User: What chemical problem does this site on the ribosomal silencing factor RsfS from Bacillota pose for a nanobody?

Target: MENVKLDLVKKMIDEKKGENISVYDVSTTSPICSFIVIATIMNGRQGKAIADELQIIQEKLNERVKHLEGTEKDNWILIDLGDIIVHLFTQEERNRVNLDELIERVHKND

Starting nanobody: DVQLQESGGGLVQAGGSLRLSCAASGSIDYFQLIGWWRQAPGKEREFVARILPGNMTDLADSVKGRFTISIDSAENTLALQMNRLKPEDTAVYYCFAYKNGRYWGQGTQVTVSS

The predicted pose of the binder on its target:
């Protein structure tokens, strides 16, 4: 509704064939960001391509990527956009870490 | 490779407090996950506390209200403040980090006497 940047991020991930996109509003539980976005990628090369496009979105908004963790060889890539943090996982690593469930647990037990 | 070194363990009476520290060999602010697990004799290693992405804290039910987890960016350390300690908290406490791989410290002994 009111977050153009979040909509751009979700659209970009979808256009680059990221799957199972989850969006968590963490503004009441996180001291540093408003949203966490989690998506499934086939491999780190796809993740790097998504990260590159997210840098373009940040530049168009006159913002910067605060941090990028992970390379094209990794199974979990973190892209810190400031108010939005994006997590890209291969399916196996997403299942193993299960960050979706950890975030939900924090919200439920808050 | 990430190297983790715990410190601050020791012997303390029930009801007392200890503060554990974990020094890391990379900028701790950029770890994907970091936290504390513990292992008592004859038991499997169990989750204690962790900091999730977005700096959200997650605590095991058994330690909520007694333990606090925090990052000290200036010292590049992860801390676990343990208050109102119980004999059941006796264990080796391990620092754990995920930074494009999984890393464990060597552990520090916490012994809570009655």

Model: The binder must cover greasy side chains while accommodating charges of both signs. The target offers W76, L99, L102, I103 and V106 alongside acidic E69, D80 and E93 and basic R96 and R105. Numbering is sequential along each chain, not by antibody convention. All structures and outcomes come from comparing computed models, not from measurement.

User: With the starting nanobody as the template, what does Y30R/P53V do?

Model: Y30 in CDR1 rests on the target's H67, and P53 in CDR2 on its H87 and L99. The modelled interface deteriorates sharply. No reliable placement emerges, and neither mutation can be singled out.

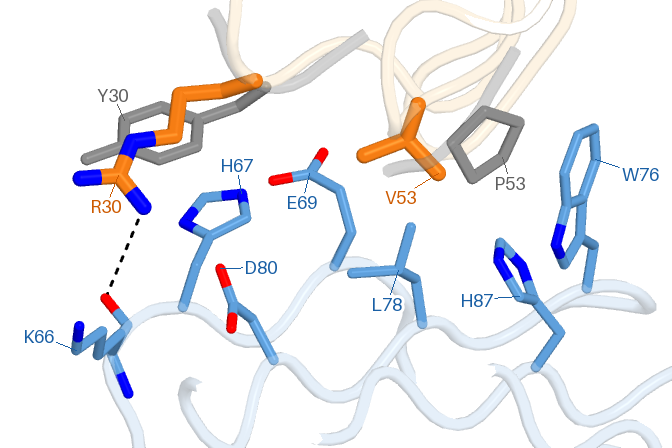
Y30R/P53V near target H67 and H87, with old side chains gray, new ones orange and target residues blue. The close-ups each come from a single predicted structure, whose polar contacts are dashed; a bond that most other predictions lack is treated as absent in the text.

User: What about R102Q?

Model: The binder's R102, in CDR3, forms a salt bridge with target E93 and lies against the like-charged R96. The mutation is predicted to be very damaging. Glutamine holds no steady contact, so the lost charge pair probably matters in this template.

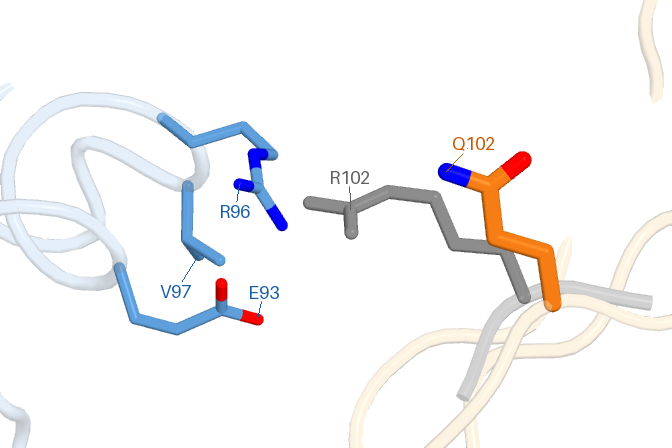
R102Q with target E93 and R96.

User: And Y98T?

Model: Y98 in CDR3 lies against the target's W76 and E93, hydrogen-bonding to the latter. This variant is a far poorer predicted binder, with no dependable pose. Threonine may give up these contacts without supplying a replacement.

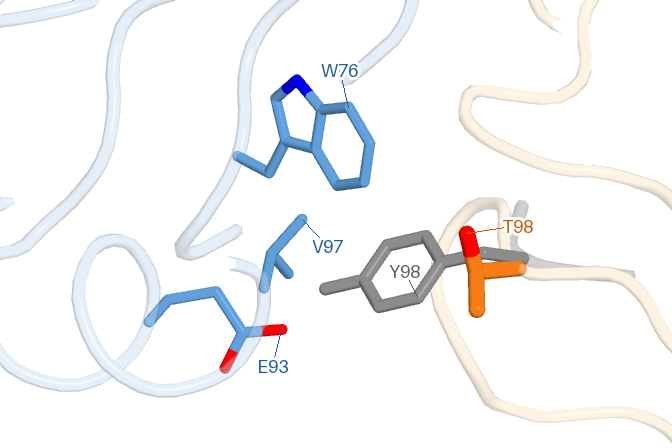
Y98T laid onto the template's pose, with target W76 and E93.

User: How does N55P/K99Y fare?

Model: N55 touches the target's loop residues P31 and I32, while K99 forms a salt bridge with its E69. The modelled interface deteriorates badly, and the binder's position becomes uncertain. Backbone restriction by proline or the lost charge could be responsible.

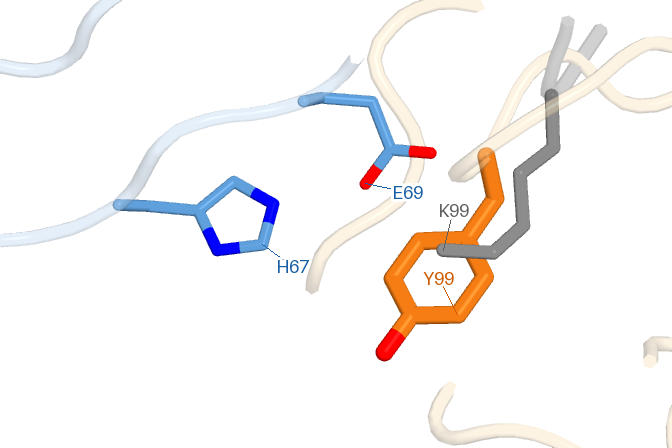
K99Y with target H67 and E69.

User: What happens with G54P/N55Q?

Model: G54 hydrogen-bonds through its backbone to target S30, beside N55's contacts with that loop. The pair is predicted to be damaging. The binder shifts, with proline meeting the target's I32, C33, I36 and I85, and glutamine keeping only I32. These greasy contacts apparently do not repay the disturbed fit.

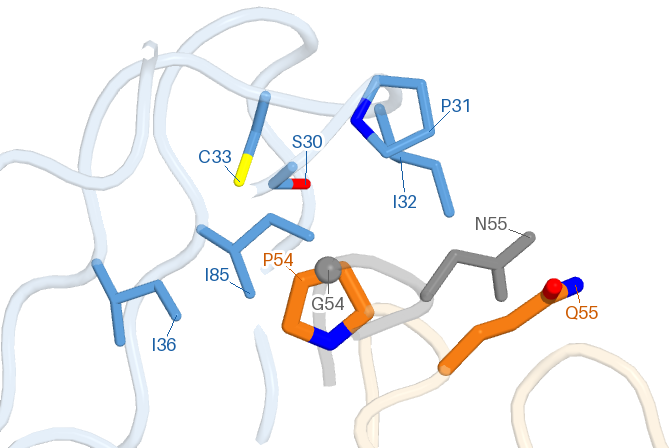
G54P/N55Q with target S30, P31, I32 and I85.

User: And P53V/N100K?

Model: P53 sits on target H87 and L99, while N100 hydrogen-bonds to target E69 and touches D74. Predicted binding is much poorer. No trustworthy pose remains. P53V recurs here, which casts suspicion on it without isolating it.

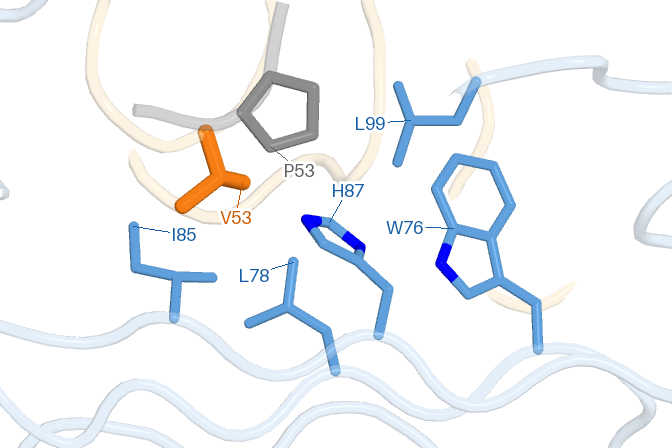
P53V with target H87 and L99.

User: What does M56F/N100G do?

Model: M56 in CDR2 nestles among the target's V26, T29, S30 and I103, and N100 bonds to its E69. The modelled interface deteriorates greatly. Phenylalanine trades T29 and S30 for I36, L102 and V106, while glycine reaches E69 through its backbone. The rigid ring may fit less well than flexible methionine, though the mutations are not separated.

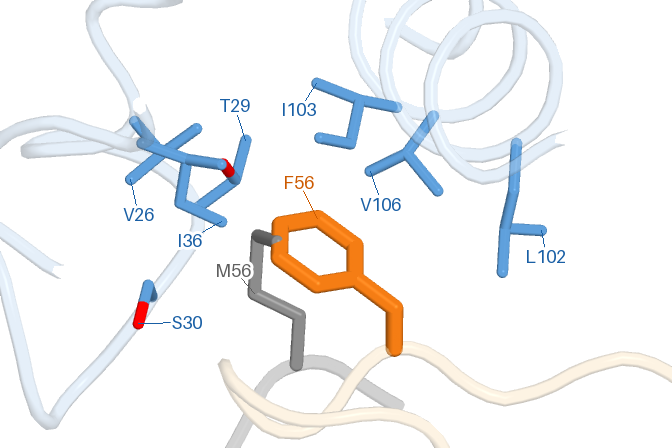
M56F with target V26, T29, I103 and V106.

User: What about G54I?

Model: It replaces the glycine whose backbone bonds to target S30. The result is a far poorer predicted binder. It has no settled pose, perhaps because a side chain crowds the close approach to that loop.

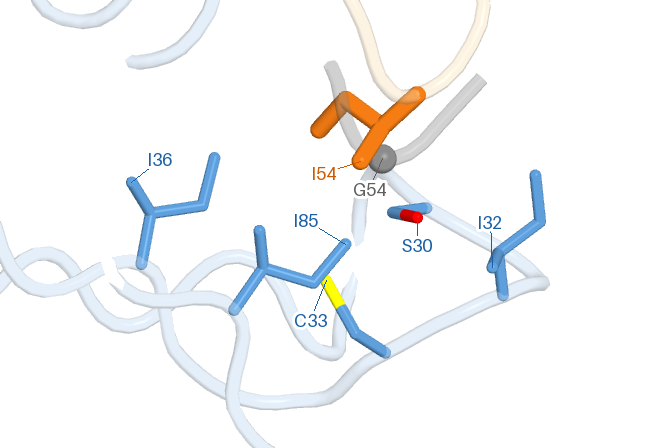
G54I with target S30, I32 and I85.

User: And P53I?

Model: Isoleucine replaces the proline on target H87 and L99. The prediction is one of severe damage. The model cannot place the binder reliably, suggesting that greasiness cannot substitute for proline's compact ring and fixed backbone.

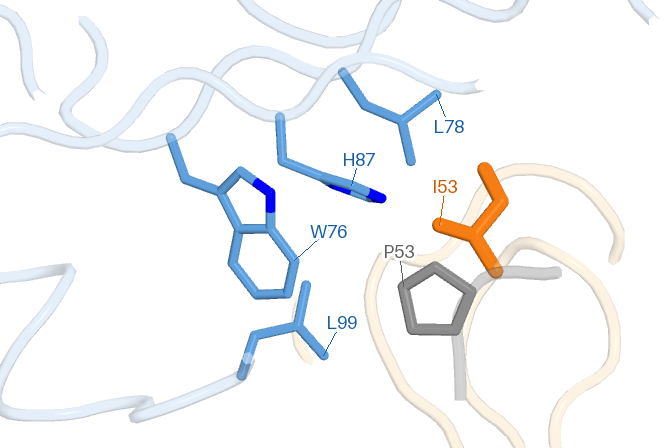
P53I laid onto the template's pose, with target H87 and L99.

User: How about L33V?

Model: L33 in CDR1 leans on the target's W76. The modelled interface deteriorates steeply. Valine only grazes target L102, and the binder's Q32 loses its hydrogen bond to the W76 backbone. The shorter side chain may unsettle how CDR1 sits.

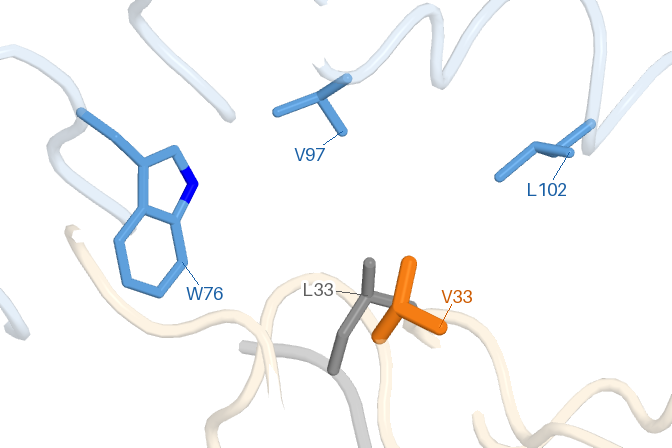
L33V with target W76 and L102.

User: What does R102D do?

Model: It reverses the charge that pairs with target E93 and sits near R96. This is a poorer predicted binder. Aspartate finds no lasting partner, even in R96, so as with glutamine the salt bridge seems to go unreplaced.

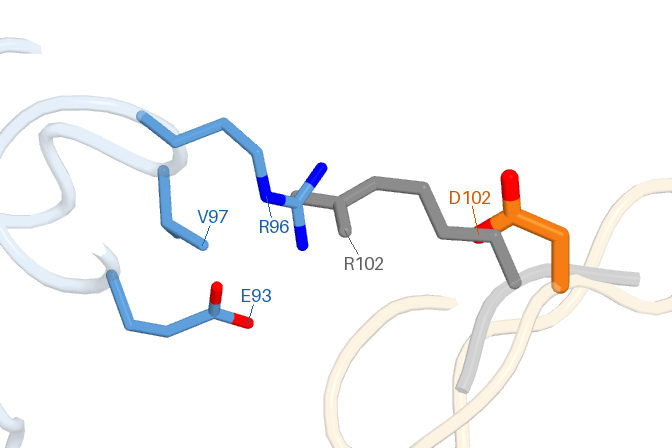
R102D with target E93 and R96.

User: And T57I/Y98D?

Model: T57 only brushes target V106, while Y98 contacts target W76 and E93. The modelled interface improves, and this variant becomes the template. Isoleucine still just brushes V106, but D98 forms a salt bridge with target R96, despite nearby E93. The binder's M56 gains target I36, and its R102 gives up the bridge to E93. The new charge pair, which threonine could not offer, may explain the gain, but neither mutation is tested alone.

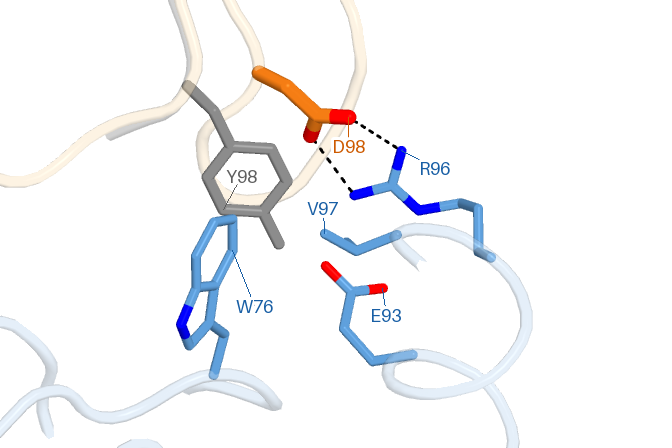
Y98D with target W76, E93 and R96.

User: What happens with F31Y?

Model: In this template, F31 in CDR1 lies against the target's H67, L78 and D80. The mutation is predicted to be advantageous and joins the template. Tyrosine keeps those contacts and adds a hydrogen bond to D80, so its hydroxyl probably satisfies the acid without disturbing the ring's fit.

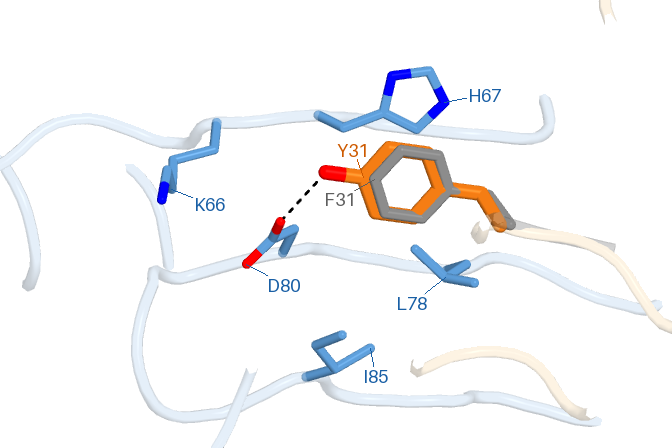
F31Y with target H67, L78 and D80.

User: What about N100G by itself?

Model: N100 now touches target D74 and W76 and hydrogen-bonds to the backbone of N75 and W76. Its removal is predicted to be tolerated, with no gain, so the template stays. Glycine merely skims target W76, E93 and R96. The contacts do not explain why so little changes.

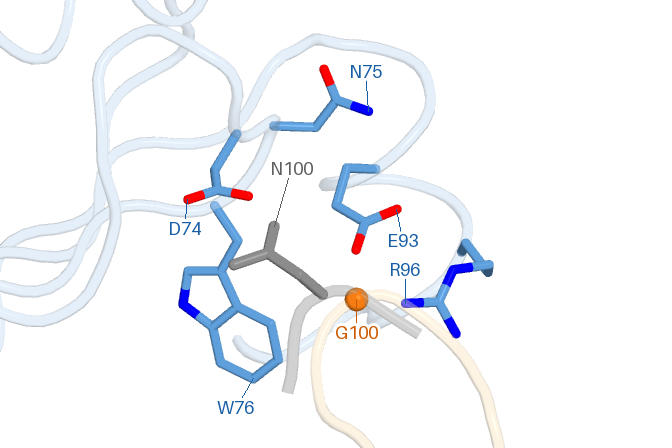
N100G with target D74, N75 and W76.

User: And R50Q?

Model: R50 in CDR2 rests on target L102, near the like-charged R105. The modelled interface is essentially unchanged, and the template keeps arginine. Glutamine hardly reaches either residue, so lost packing may offset relieved repulsion.

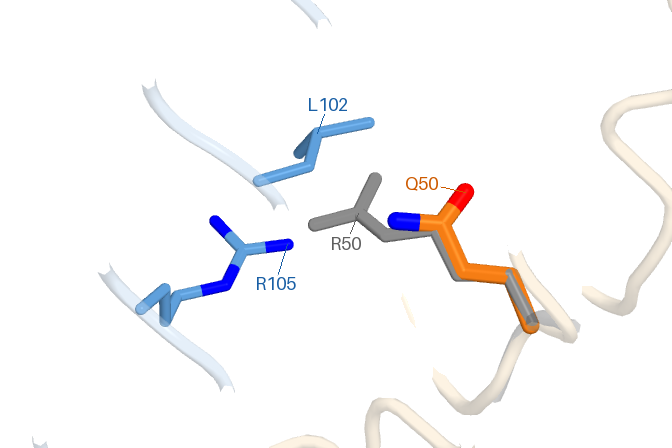
R50Q with target L102 and R105.

User: How does P53L fare?

Model: P53 now lies against the target's W76 and H87. The variant is a much poorer predicted binder. Leucine keeps only H87, and the binder's Y30 displaces Y31 from target H67, L78 and D80. The extra bulk seems to disturb the seating of CDR1 too.

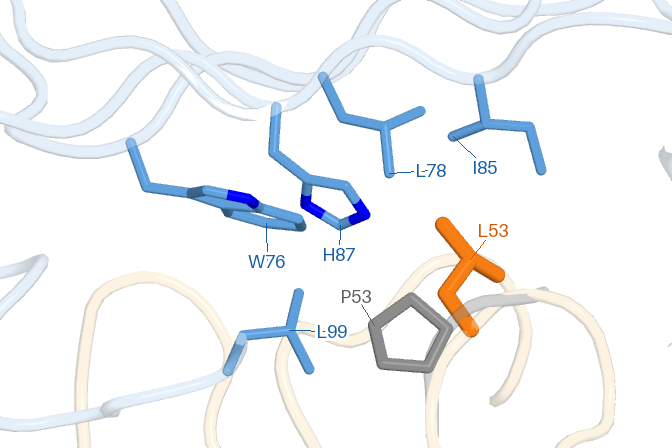
P53L with target W76, L78 and H87.

User: What does G54L do?

Model: G54 still makes its backbone bond to target S30. The modelled interface deteriorates heavily. Leucine reaches target I32 and I85, but that bond disappears, as do the binder's contacts from N55 to P31 and from M56 to T29. Again, a side chain here probably pushes the loops apart.

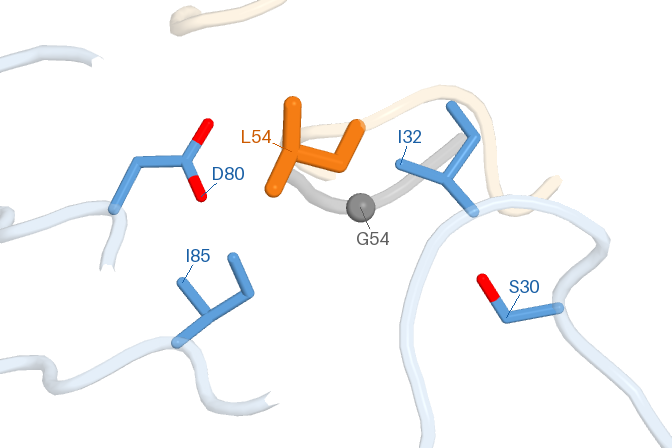
G54L with target S30, I32 and I85.

User: And K99R?

Model: The binder's K99 forms a salt bridge with target E69. The swap is predicted to be neutral and is not kept. Arginine makes no consistent contact, while the binder's L33 gains target W76 and N100 stops resting on it. The bridge may therefore be dispensable.

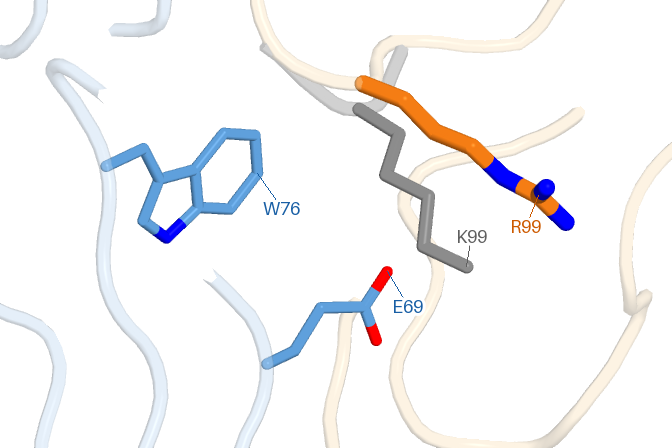
K99R with target E69 and W76.

User: What about L52W/M56S?

Model: L52 fits against the target's L99, L102, I103 and V106, and M56 against its V26, T29, S30, I36 and I103. The pair is predicted to be highly damaging. No credible pose results. Tryptophan could overfill one space or serine leave the other empty.

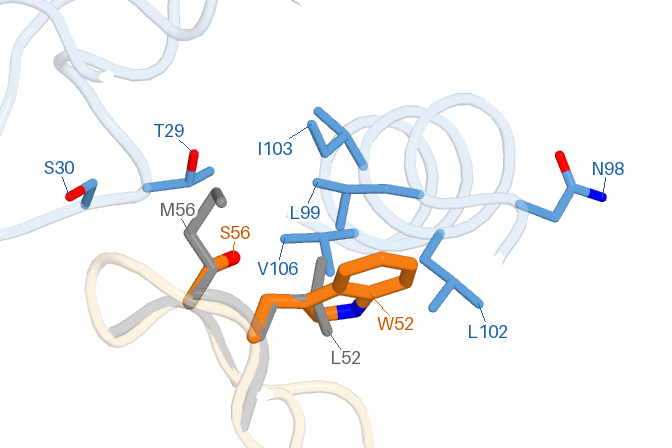
L52W/M56S laid onto the template's pose, with target T29, L99, L102 and I103.

User: Which design is best overall, and what does this target want?

Model: The best carries F31Y/T57I/Y98D and is a far better predicted binder than the start, with a confidently modelled interface.

Final nanobody: DVQLQESGGGLVQAGGSLRLSCAASGSIDYYQLIGWWRQAPGKEREFVARILPGNMIDLADSVKGRFTISIDSAENTLALQMNRLKPEDTAVYYCFADKNGRYWGQGTQVTVSS

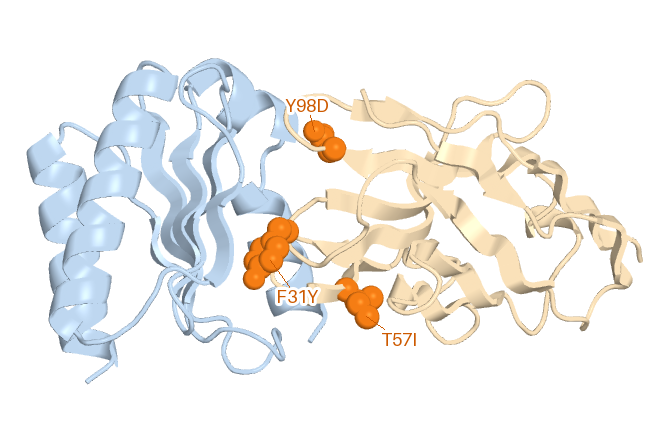
The final complex, with the target pale blue, the binder pale orange and side chains that differ from the start as orange spheres.

The predictions favor a closely fitted CDR2, with compact P53 against target W76 and H87 and glycine at 54 beside target S30. Aliphatic L52 and flexible M56 cover the greasy patch around target I103, although both are changed only in pairs. Binder D58 pairs with target R105 throughout the best design's ancestry or at least at both its ends, but is never varied.

In CDR1, the models favor tyrosine at 31, bonding to target D80, and leucine over valine at 33. In CDR3, they favor a salt bridge to the target's E93 or R96, supplied by binder R102 at the start and by D98, introduced alongside I57, in the best design. Binder positions 50, 99 and 100 each tolerate the substitution tried alone.

The changes to avoid, by these predictions, are larger side chains at binder positions 53 and 54, shortening L33, and removing CDR3's contacts around target E93 without a replacement.